Client: Here are the two sequences, to be numbered in order along each chain. The target is a histidine kinase, or possibly one domain of it.
Target sequence: MTFEELKPKVLDILHHDDKIRDEKLLQICRLLEENVDYYDWVGFYFRNGDKEELVLGPYIGEPTDHTVIPFGKGICGQVAVSNKNFVVPDVKAQDNYIACSLTVKSEIVVPMFVDGKNIGQIDIDSNVLDPFTDLDERFLEFVNEEVAKIF
The binder is a 94-residue minibinder.
Starting binder sequence: NPLEPTALDKLLEAKVKAGTATPEERAEYERRRGRRHRLKVIKRKFLRALELMLEIAAQIAASKGDPARYEALRQGLIQYAQRAPERFAAKLAR

Here is the predicted structure of the unmutated complex.
Amino acid sequence: MTFEELKPKVLDILHHDDKIRDEKLLQICRLLEENVDYYDWVGFYFRNGDKEELVLGPYIGEPTDHTVIPFGKGICGQVAVSNKNFVVPDVKAQDNYIACSLTVKSEIVVPMFVDGKNIGQIDIDSNVLDPFTDLDERFLEFVNEEVAKIF
Amino acid sequence: NPLEPTALDKLLEAKVKAGTATPEERAEYERRRGRRHRLKVIKRKFLRALELMLEIAAQIAASKGDPARYEALRQGLIQYAQRAPERFAAKLAR
């Protein structure tokens, strides 16, 4: 199933009138994880009000201890400051790989904007080396643009 | 074989591509196609998980001279393997 085929399914989830926002986000995470074979952890992080930190939102994948992430810290914290996509083809440059994420090999983080303000991000971990391309970035930008509309 | 199109799948596909499918037939075609795709993704992820566990087992064997690395890898592999049945069972139930 291609990203172009997934786009209308993302819209169907977001346009479902009887679901609250977090359920829609969870369903988007599930859709992506179930249909893209190198998306092994799919989750959202959101800015915690006026605090300089991200709080874990809905996700699909292995449980994580990274429920609050300070701005500037790690891959996600850097995106919260840079406002730019961050594609990590190989996380082996990360220390403590075995203790935190035994199977994850790569990561992509794409920021989400509402009225030009960075309010959060989508975070994708993959058990495959260097799987992300411009197509993934464009697709995740689409997802975030549409998710932003229900905020 | 739930991963391969059945005779009904092929009939529905032919109608959809010819523009002669009813709305109900198109919906059924898309539902069946989506389920086969999800099953293929589940199979690929399961086989990759097995490969990753074998890679980790090889690293454990290579870490006998480093007790801290050996134990960290061993504990991580056990934890990952304990969660795998529940993870894949949940995917199959959908």
Where does the binder sit?

Consultant: On a strongly acidic patch. The target offers Glu5, Glu33, Glu34, Asp37, Asp40 and Glu62, with a few basic residues, Arg30 and Lys105, among them. Oily surface lies in between: Met1, Val36, Pro63, Leu102 and Val128. The binder covers this with helix 2, helix 3 and its C-terminal end. Helix 2 brings Arg33, His37, Arg38, Val41, Arg44, Lys45, Arg48, Leu52, Glu55 and Ile56. Helix 3 brings Tyr80, Arg83, Arg87 and Lys91, and Arg94 ends the chain. Everything said here about structure or binding is computed; none of it has been measured, and whether any of these designs really binds is unknown.

Client: The first trial makes Lys45→Pro + Arg69→Trp + Tyr80→Gln + Arg83→His in the starting design. What happens?

Consultant: The variant is predicted to bind much more weakly, so the start remains the best design so far. Before the edits, the binder's Lys45 pairs with target Glu33, hydrogen-bonds to the backbone of Glu33 and Tyr39, and lies against Asp37. Tyr80 rests on Thr103, Arg83 pairs with Glu62, and Arg69 only grazes Ile98. Afterwards the model can't place the binder reliably, so no new contacts can be read. A likely factor is the loss of positive charge facing Glu33 and Glu62, though the four edits can't be separated.

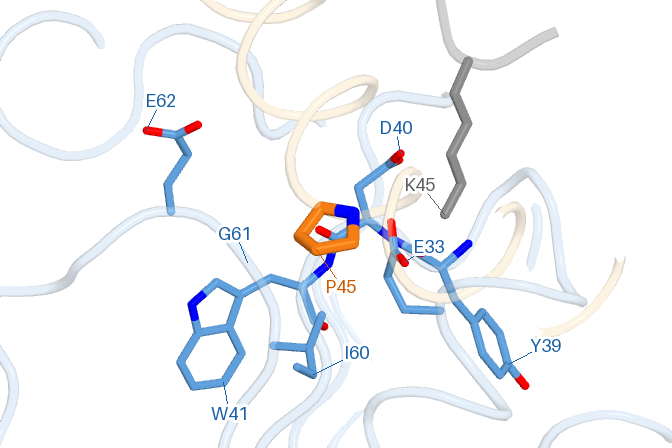
Lys45→Pro laid onto the earlier design's pose, old side chain gray, new one orange, and target residues including Glu33, Tyr39 and Glu62 blue. The close-ups each come from a single predicted structure, whose polar contacts are dashed; some don't hold up in repeat predictions, and the text doesn't count them.

Client: Next is Met53→Ile + Pro85→Gly, one edit in each helix. Does the prediction move?

Consultant: Yes, the modelled interface improves, and both edits are carried forward. The contacts don't explain why. Neither position holds steady contact with the target before or after, and the one recorded change is a loss: the binder's Arg94 no longer lies against target Glu34. An effect within the binder itself is possible, but nothing here shows it.

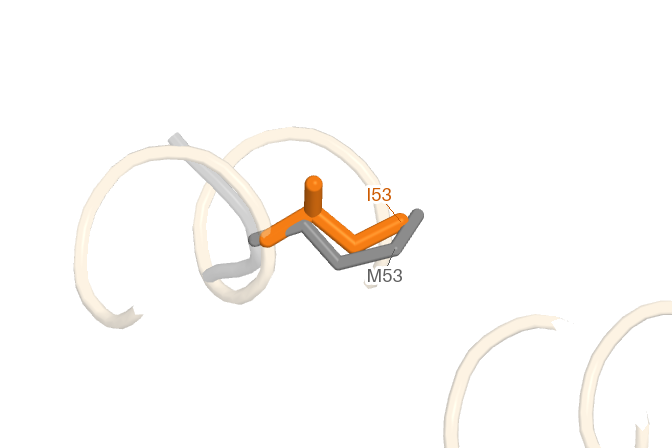
Met53→Ile, with no target residue close enough to be drawn.

Client: On top of those, the next trial adds Glu4→Lys + Arg35→His + His37→Leu + Leu54→Ala. How does it fare?

Consultant: It is predicted to bind more tightly, and all four edits join the best design so far. Only position 37, on helix 2, touches the target. His37 hydrogen-bonds to the backbone of Met1 and Asn35 and rests on both; Leu37 gives that up and keeps only its packing on Met1. An oily side chain plausibly suits Met1, but the other three edits may matter as much. Elsewhere, Lys45 gains a hydrogen bond to the backbone of Val36, and Tyr80 now also rests on Glu62.

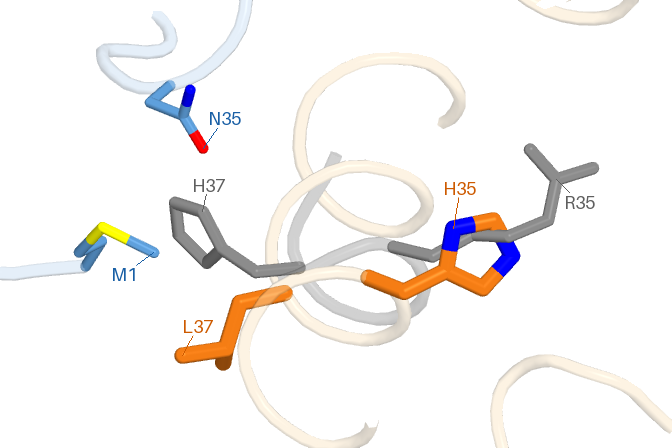
His37→Leu and Arg35→His, with target residues Met1 and Asn35.

Client: What about Val41→Leu + Arg87→Leu, a larger oily residue on helix 2 and an oily one in place of an arginine on helix 3?

Consultant: The modelled interface deteriorates badly, and neither edit is kept. Leu41 touches the same target residues as Val41 did: Glu34, Asn35 and Asp37. Position 87 changes more. Arg87 pairs with Glu62 and lies along it, while Leu87 has no steady contact. Losing a positive charge opposite an acid is the likelier cause, though Leu37 also lets go of Met1. Arg48 gains a salt bridge with Asp37, which doesn't make up the difference.

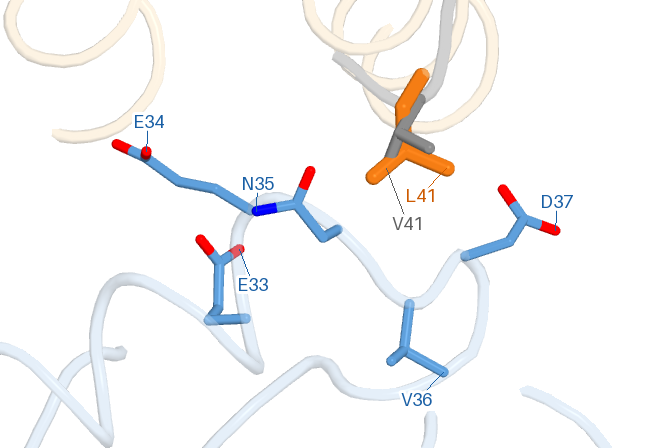
Val41→Leu, with target residues Glu33, Glu34, Asn35, Val36 and Asp37.

Client: Val41→Leu appears again, this time in Arg38→Lys + Val41→Leu + Arg48→Lys + Ala84→Glu. And here?

Consultant: Again, binding is predicted to be much weaker, and the best design so far stands. Lys38 keeps the positive charge of Arg38 yet loses its salt bridge with target Glu34. Leu41 now reaches only Asn35. Lys48 pairs with Asp37 but gives up Arg48's hydrogen bond to that residue's backbone and its packing on Val128. Glu84 places a negative charge near Glu62, where repulsion is a reasonable inference. Leu37 and Arg94 also lose their packing on Met1 and Arg30, so no single edit can be blamed.

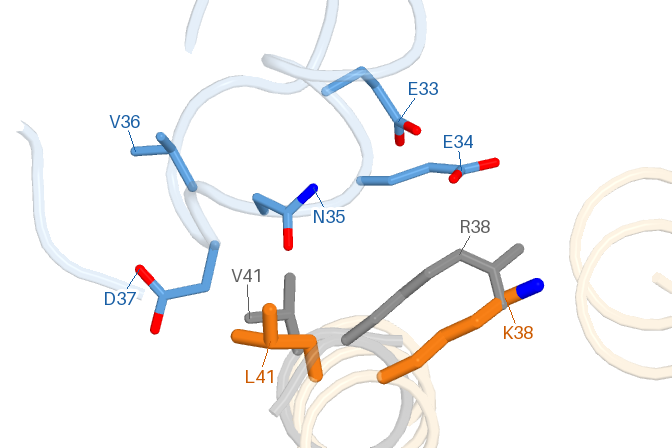
Val41→Leu and Arg38→Lys, with target residues Glu33, Glu34, Asn35, Val36 and Asp37.

Client: Then Arg38→Asn + Arg44→Asn + Tyr80→Asn + Arg83→Asp, across both helices?

Consultant: The prediction drops sharply, and none of these edits is retained. In the best design so far, Arg38 pairs with Glu34, Arg44 with Asp37 and Arg83 with Glu62, while Tyr80 rests on Glu62 and Thr103. The variant has no dependable placement. Three positive charges disappear from an acidic surface, and one of them becomes negative, which probably accounts for much of the fall.

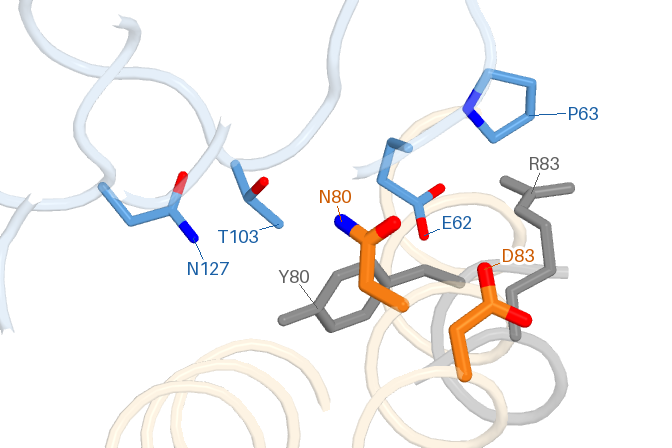
Tyr80→Asn and Arg83→Asp laid onto the earlier design's pose, with target residues Glu62, Pro63, Thr103 and Asn127.

Client: A smaller set: Arg38→Asn + Arg87→Gln. Both new residues are polar but uncharged. Is that enough?

Consultant: Not in the model: this pair is predicted to bind much more weakly and is set aside. It removes Arg38's salt bridge with target Glu34 and Arg87's with Glu62, and the binder's position becomes uncertain. Polarity without charge seems a poor substitute opposite these acids, although the trial can't say which position matters more.

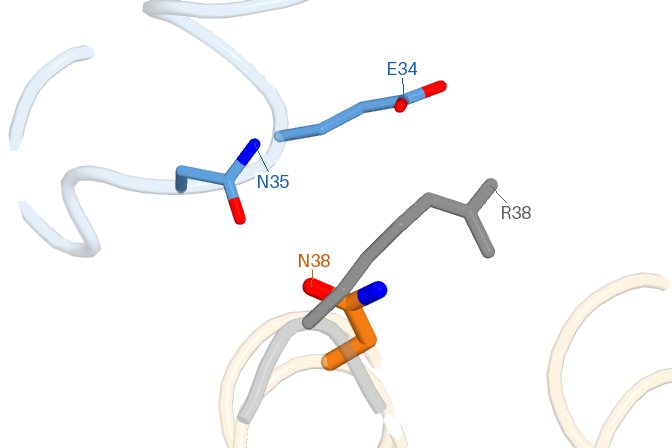
Arg38→Asn, with target residues Glu34 and Asn35.

Client: Leu77→Phe + Arg87→Asp, both on helix 3?

Consultant: Much weaker binding is predicted, and the best design so far is unchanged. Leu77 only skims target Leu102, so little was at stake there at the outset. Arg87 is the one paired with Glu62, and aspartate would set a negative charge against a negative charge. That repulsion is the likeliest reason, but the model settles on no clear pose, and the effect of Phe77 remains unknown.

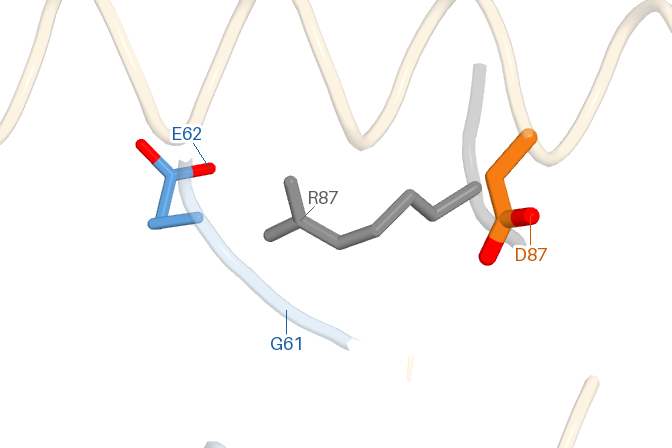
Arg87→Asp laid onto the earlier design's pose, with target residues Gly61 and Glu62.

Client: Arg33→Gly + Arg44→Val takes two arginines off helix 2. What is the result?

Consultant: The modelled interface deteriorates greatly, and both arginines stay. This time the binder is still placed, so the losses are visible. Gly33 has no steady contact where Arg33 paired with target Glu5. Val44 still rests on Asp37 but can't pair with it. Arg48 picks up a salt bridge with Asp37, yet the prediction falls anyway. Packing against an acid, it seems, doesn't replace an opposite charge.

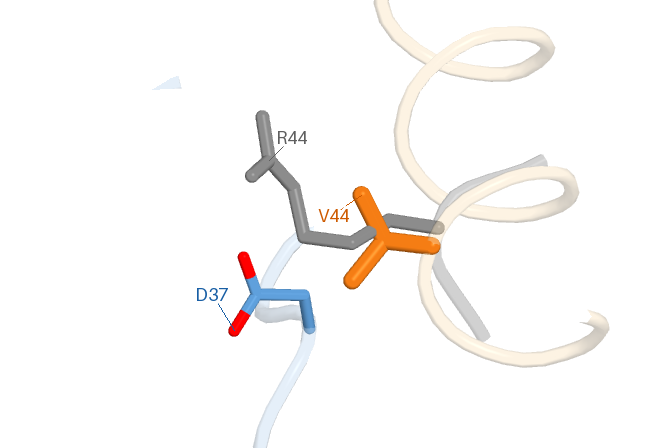
Arg44→Val, with target residue Asp37.

Client: Arg33→Ile + Lys91→Ala is next, one position near the start of helix 2 and one near the end of helix 3.

Consultant: Here too, predicted binding falls a long way, and neither edit is carried forward. Arg33 pairs with Glu5, while Lys91 pairs with Glu33 and lies against Glu34. Both replacements are uncharged and oily, so both salt bridges must go, a plausible cause of the decline. The variant's own pose is too uncertain to show more.

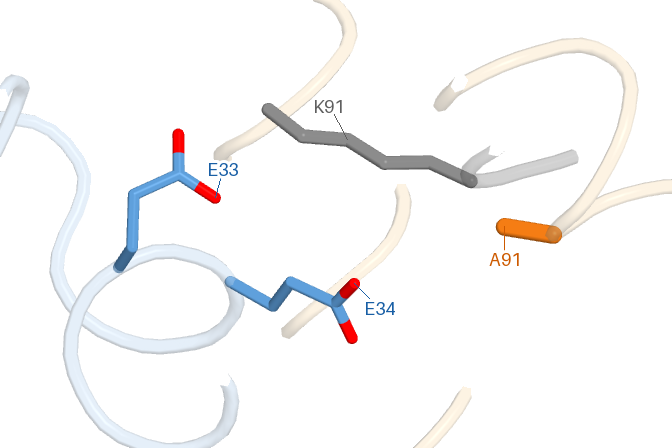
Lys91→Ala laid onto the earlier design's pose, with target residues Glu33 and Glu34.

Client: The same two positions with different residues: Arg33→Asn + Lys91→Tyr?

Consultant: This is predicted to bind more weakly, a plain drop rather than a large one, so the best design so far holds. Asn33 makes no steady contact. Tyr91 still packs on target Glu34 but loses the salt bridge with Glu33. Arg38 also loses its pairing with Glu34, and Arg94 its packing on Arg30. The missing charge probably hurts, while the contact kept by Tyr91 may soften the loss.

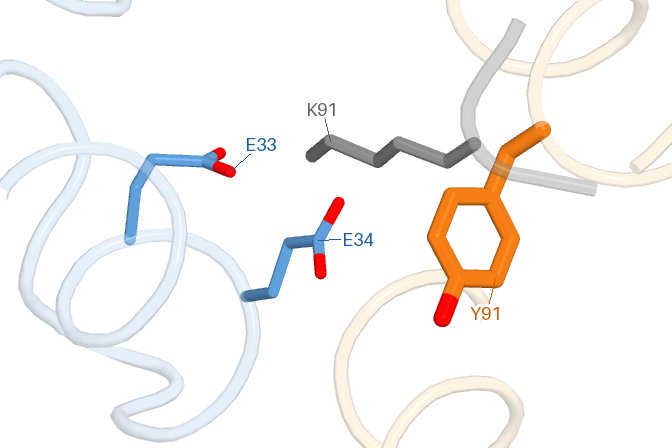
Lys91→Tyr, with target residues Glu33 and Glu34.

Client: Now Arg38→Tyr + Leu52→Gln + Gly76→Phe + Lys91→Arg. One of these keeps its positive charge.

Consultant: The variant is predicted to bind much more weakly, and all four edits are dropped. The whole pose shifts, which blurs any single cause. Tyr38 hydrogen-bonds to target Glu34 and rests on Asn35. Gln52 keeps Thr103 but loses Asn127. Phe76 gains packing on Gly61, Glu62 and Pro63, and Arg91 finds no steady partner despite its charge. Glu55 loses its salt bridge with Lys105. New contacts also form, including one from Arg69 to the backbone of Cys100, so gaining contacts doesn't guarantee a better prediction.

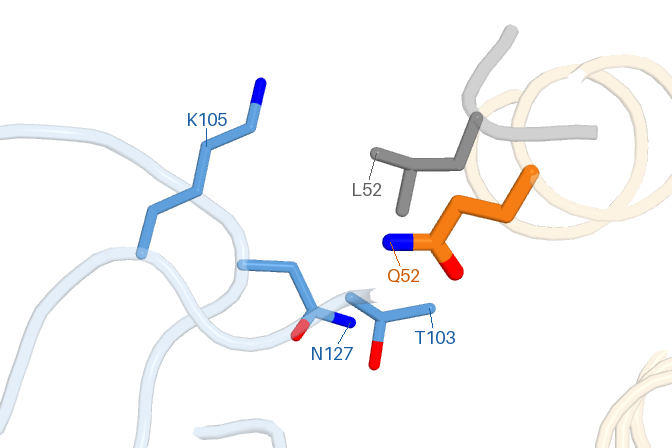
Leu52→Gln, with target residues Thr103, Lys105 and Asn127.

Client: Arg44→Glu + Arg87→Gln?

Consultant: A large predicted loss, with neither edit kept. Arg44 pairs with target Asp37 and Arg87 with Glu62. Glutamate at 44 would turn that attraction into repulsion, and glutamine at 87 removes the other charge. This fits the drop, though the pair can't be untangled and the model gives no trustworthy arrangement.

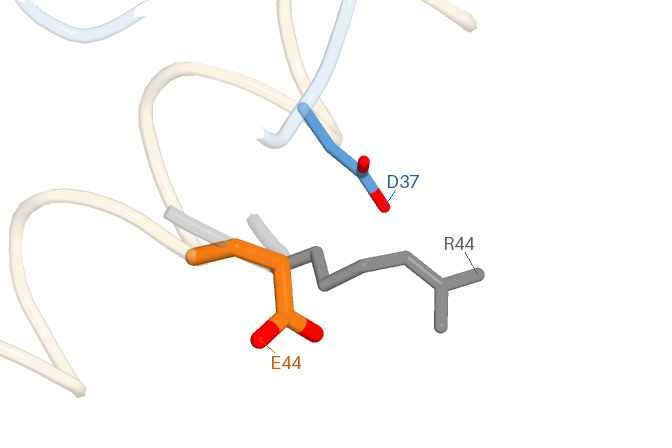
Arg44→Glu laid onto the earlier design's pose, with target residue Asp37.

Client: Leu37→Met + Ala84→Gly touches no charge at all. What does the model say?

Consultant: It says much weaker binding, so Leu37 and Ala84 remain. Leu37 packs on target Met1, and Ala84 only brushes Glu62. Methionine is oily too, so polarity doesn't explain the result, and with no reliable pose the contacts offer no answer. Either edit could be responsible.

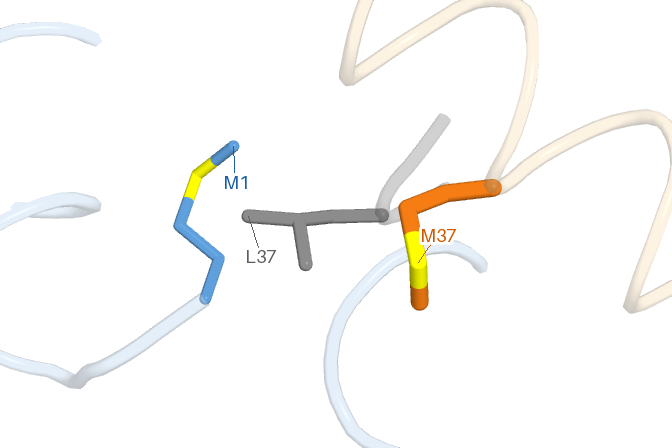
Leu37→Met laid onto the earlier design's pose, with target residue Met1.

Client: Lys45→Tyr + Glu55→Met + Arg87→His + Arg94→Lys?

Consultant: The modelled interface deteriorates severely, and the best design so far keeps its place. Lys45 pairs with Glu33 and hydrogen-bonds to the backbone of Glu33, Val36 and Tyr39. Glu55 pairs with Lys105, Arg87 with Glu62, and Arg94 with Glu34 despite sitting close to the like-charged Arg30. The new pose is unclear. Charge lost at 45 and 55 is a likely contributor; Lys94 keeps its charge, so its share is harder to guess.

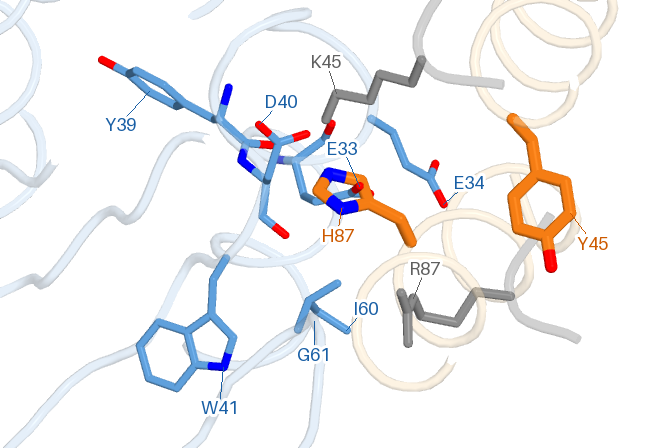
Lys45→Tyr and Arg87→His laid onto the earlier design's pose, with target residues including Glu33, Glu34, Tyr39 and Asp40.

Client: Lys45→Leu + Arg83→Ala?

Consultant: Far weaker binding is predicted, and both original residues stay. Leucine can neither pair with target Glu33 nor hydrogen-bond to the backbone around it through its side chain. Alanine can't replace Arg83's salt bridge with Glu62, and it is too short to match its reach over Pro63. Losing two positive charges is the simplest inference, as the binder can't be placed with confidence.

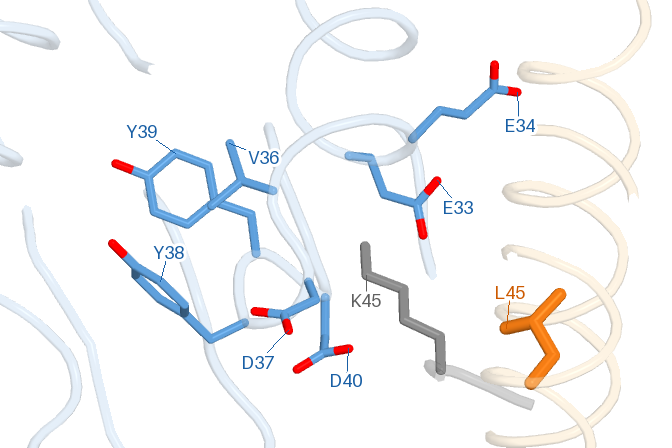
Lys45→Leu laid onto the earlier design's pose, with target residues including Glu33, Val36, Asp37 and Tyr39.

Client: And Arg87→Asp + Arg94→Gln?

Consultant: This pair is also predicted to bind much more weakly, and it is not adopted. Arg87 would become an acid facing target Glu62, and Arg94 would lose the charge that pairs with Glu34. Both changes work against an acidic surface, which probably explains the fall, but the pose is unresolved and the shares can't be divided.

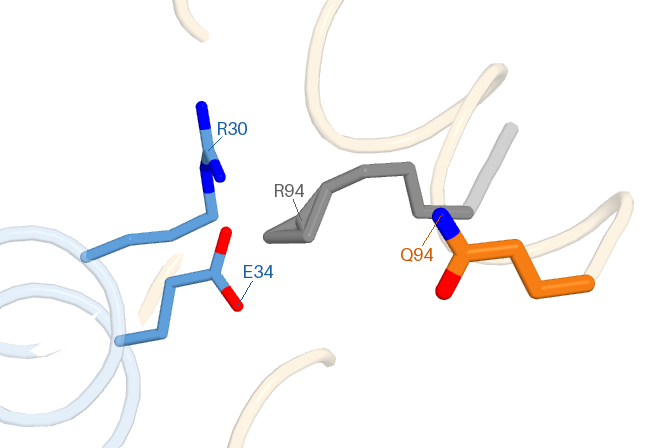
Arg94→Gln laid onto the earlier design's pose, with target residues Arg30 and Glu34.

Client: That was the last trial. Which design comes out best?

Consultant: The one carrying Met53→Ile + Pro85→Gly and then Glu4→Lys + Arg35→His + His37→Leu + Leu54→Ala. It is predicted to bind much more tightly than the start, with a confidently modelled interface.
Final binder sequence: NPLKPTALDKLLEAKVKAGTATPEERAEYERRRGHRLRLKVIKRKFLRALELIAEIAAQIAASKGDPARYEALRQGLIQYAQRAGERFAAKLAR

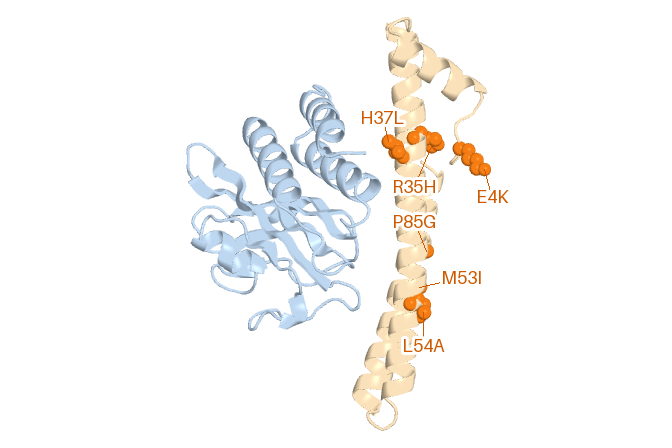
The whole final complex, target pale blue and binder pale orange, with the side chains that differ from the start as orange spheres.

Client: So what does this target want from a binder?

Consultant: Above all, the predictions favor positive charge set against its acids. On helix 2, that means Arg33 for Glu5, Arg38 for Glu34, Arg44 for Asp37 and Lys45 for Glu33. On helix 3, Arg83 and Arg87 serve Glu62, and Lys91 serves Glu33; at the chain's end, Arg94 serves Glu34. Every trial that changes any of these scores worse in prediction, but always alongside another edit, so the weight of each position stays open.

Charge alone may not be enough. Lys38 and Arg91 keep theirs and still lose their partners, in trials where much else changes. Arg48 is best left as arginine, since it reaches both the backbone of Asp37 and Val128. Glu55 is the useful exception, an acid facing the basic Lys105.

Between the charges, the predictions favor modest oily or aromatic residues: Leu37 on Met1, Val41 beside Asn35, Leu52 on Thr103 and Asn127, Ile56 on Leu102, and Tyr80 on Thr103. Ile56 is never varied, so its role rests on contacts alone. What to avoid is acids facing Glu62 or Asp37, and uncharged stand-ins for the paired arginines and lysines. Finally, positions away from the target deserve attention: Met53→Ile + Pro85→Gly improves the prediction without any steady contact there, for reasons the contacts don't reveal.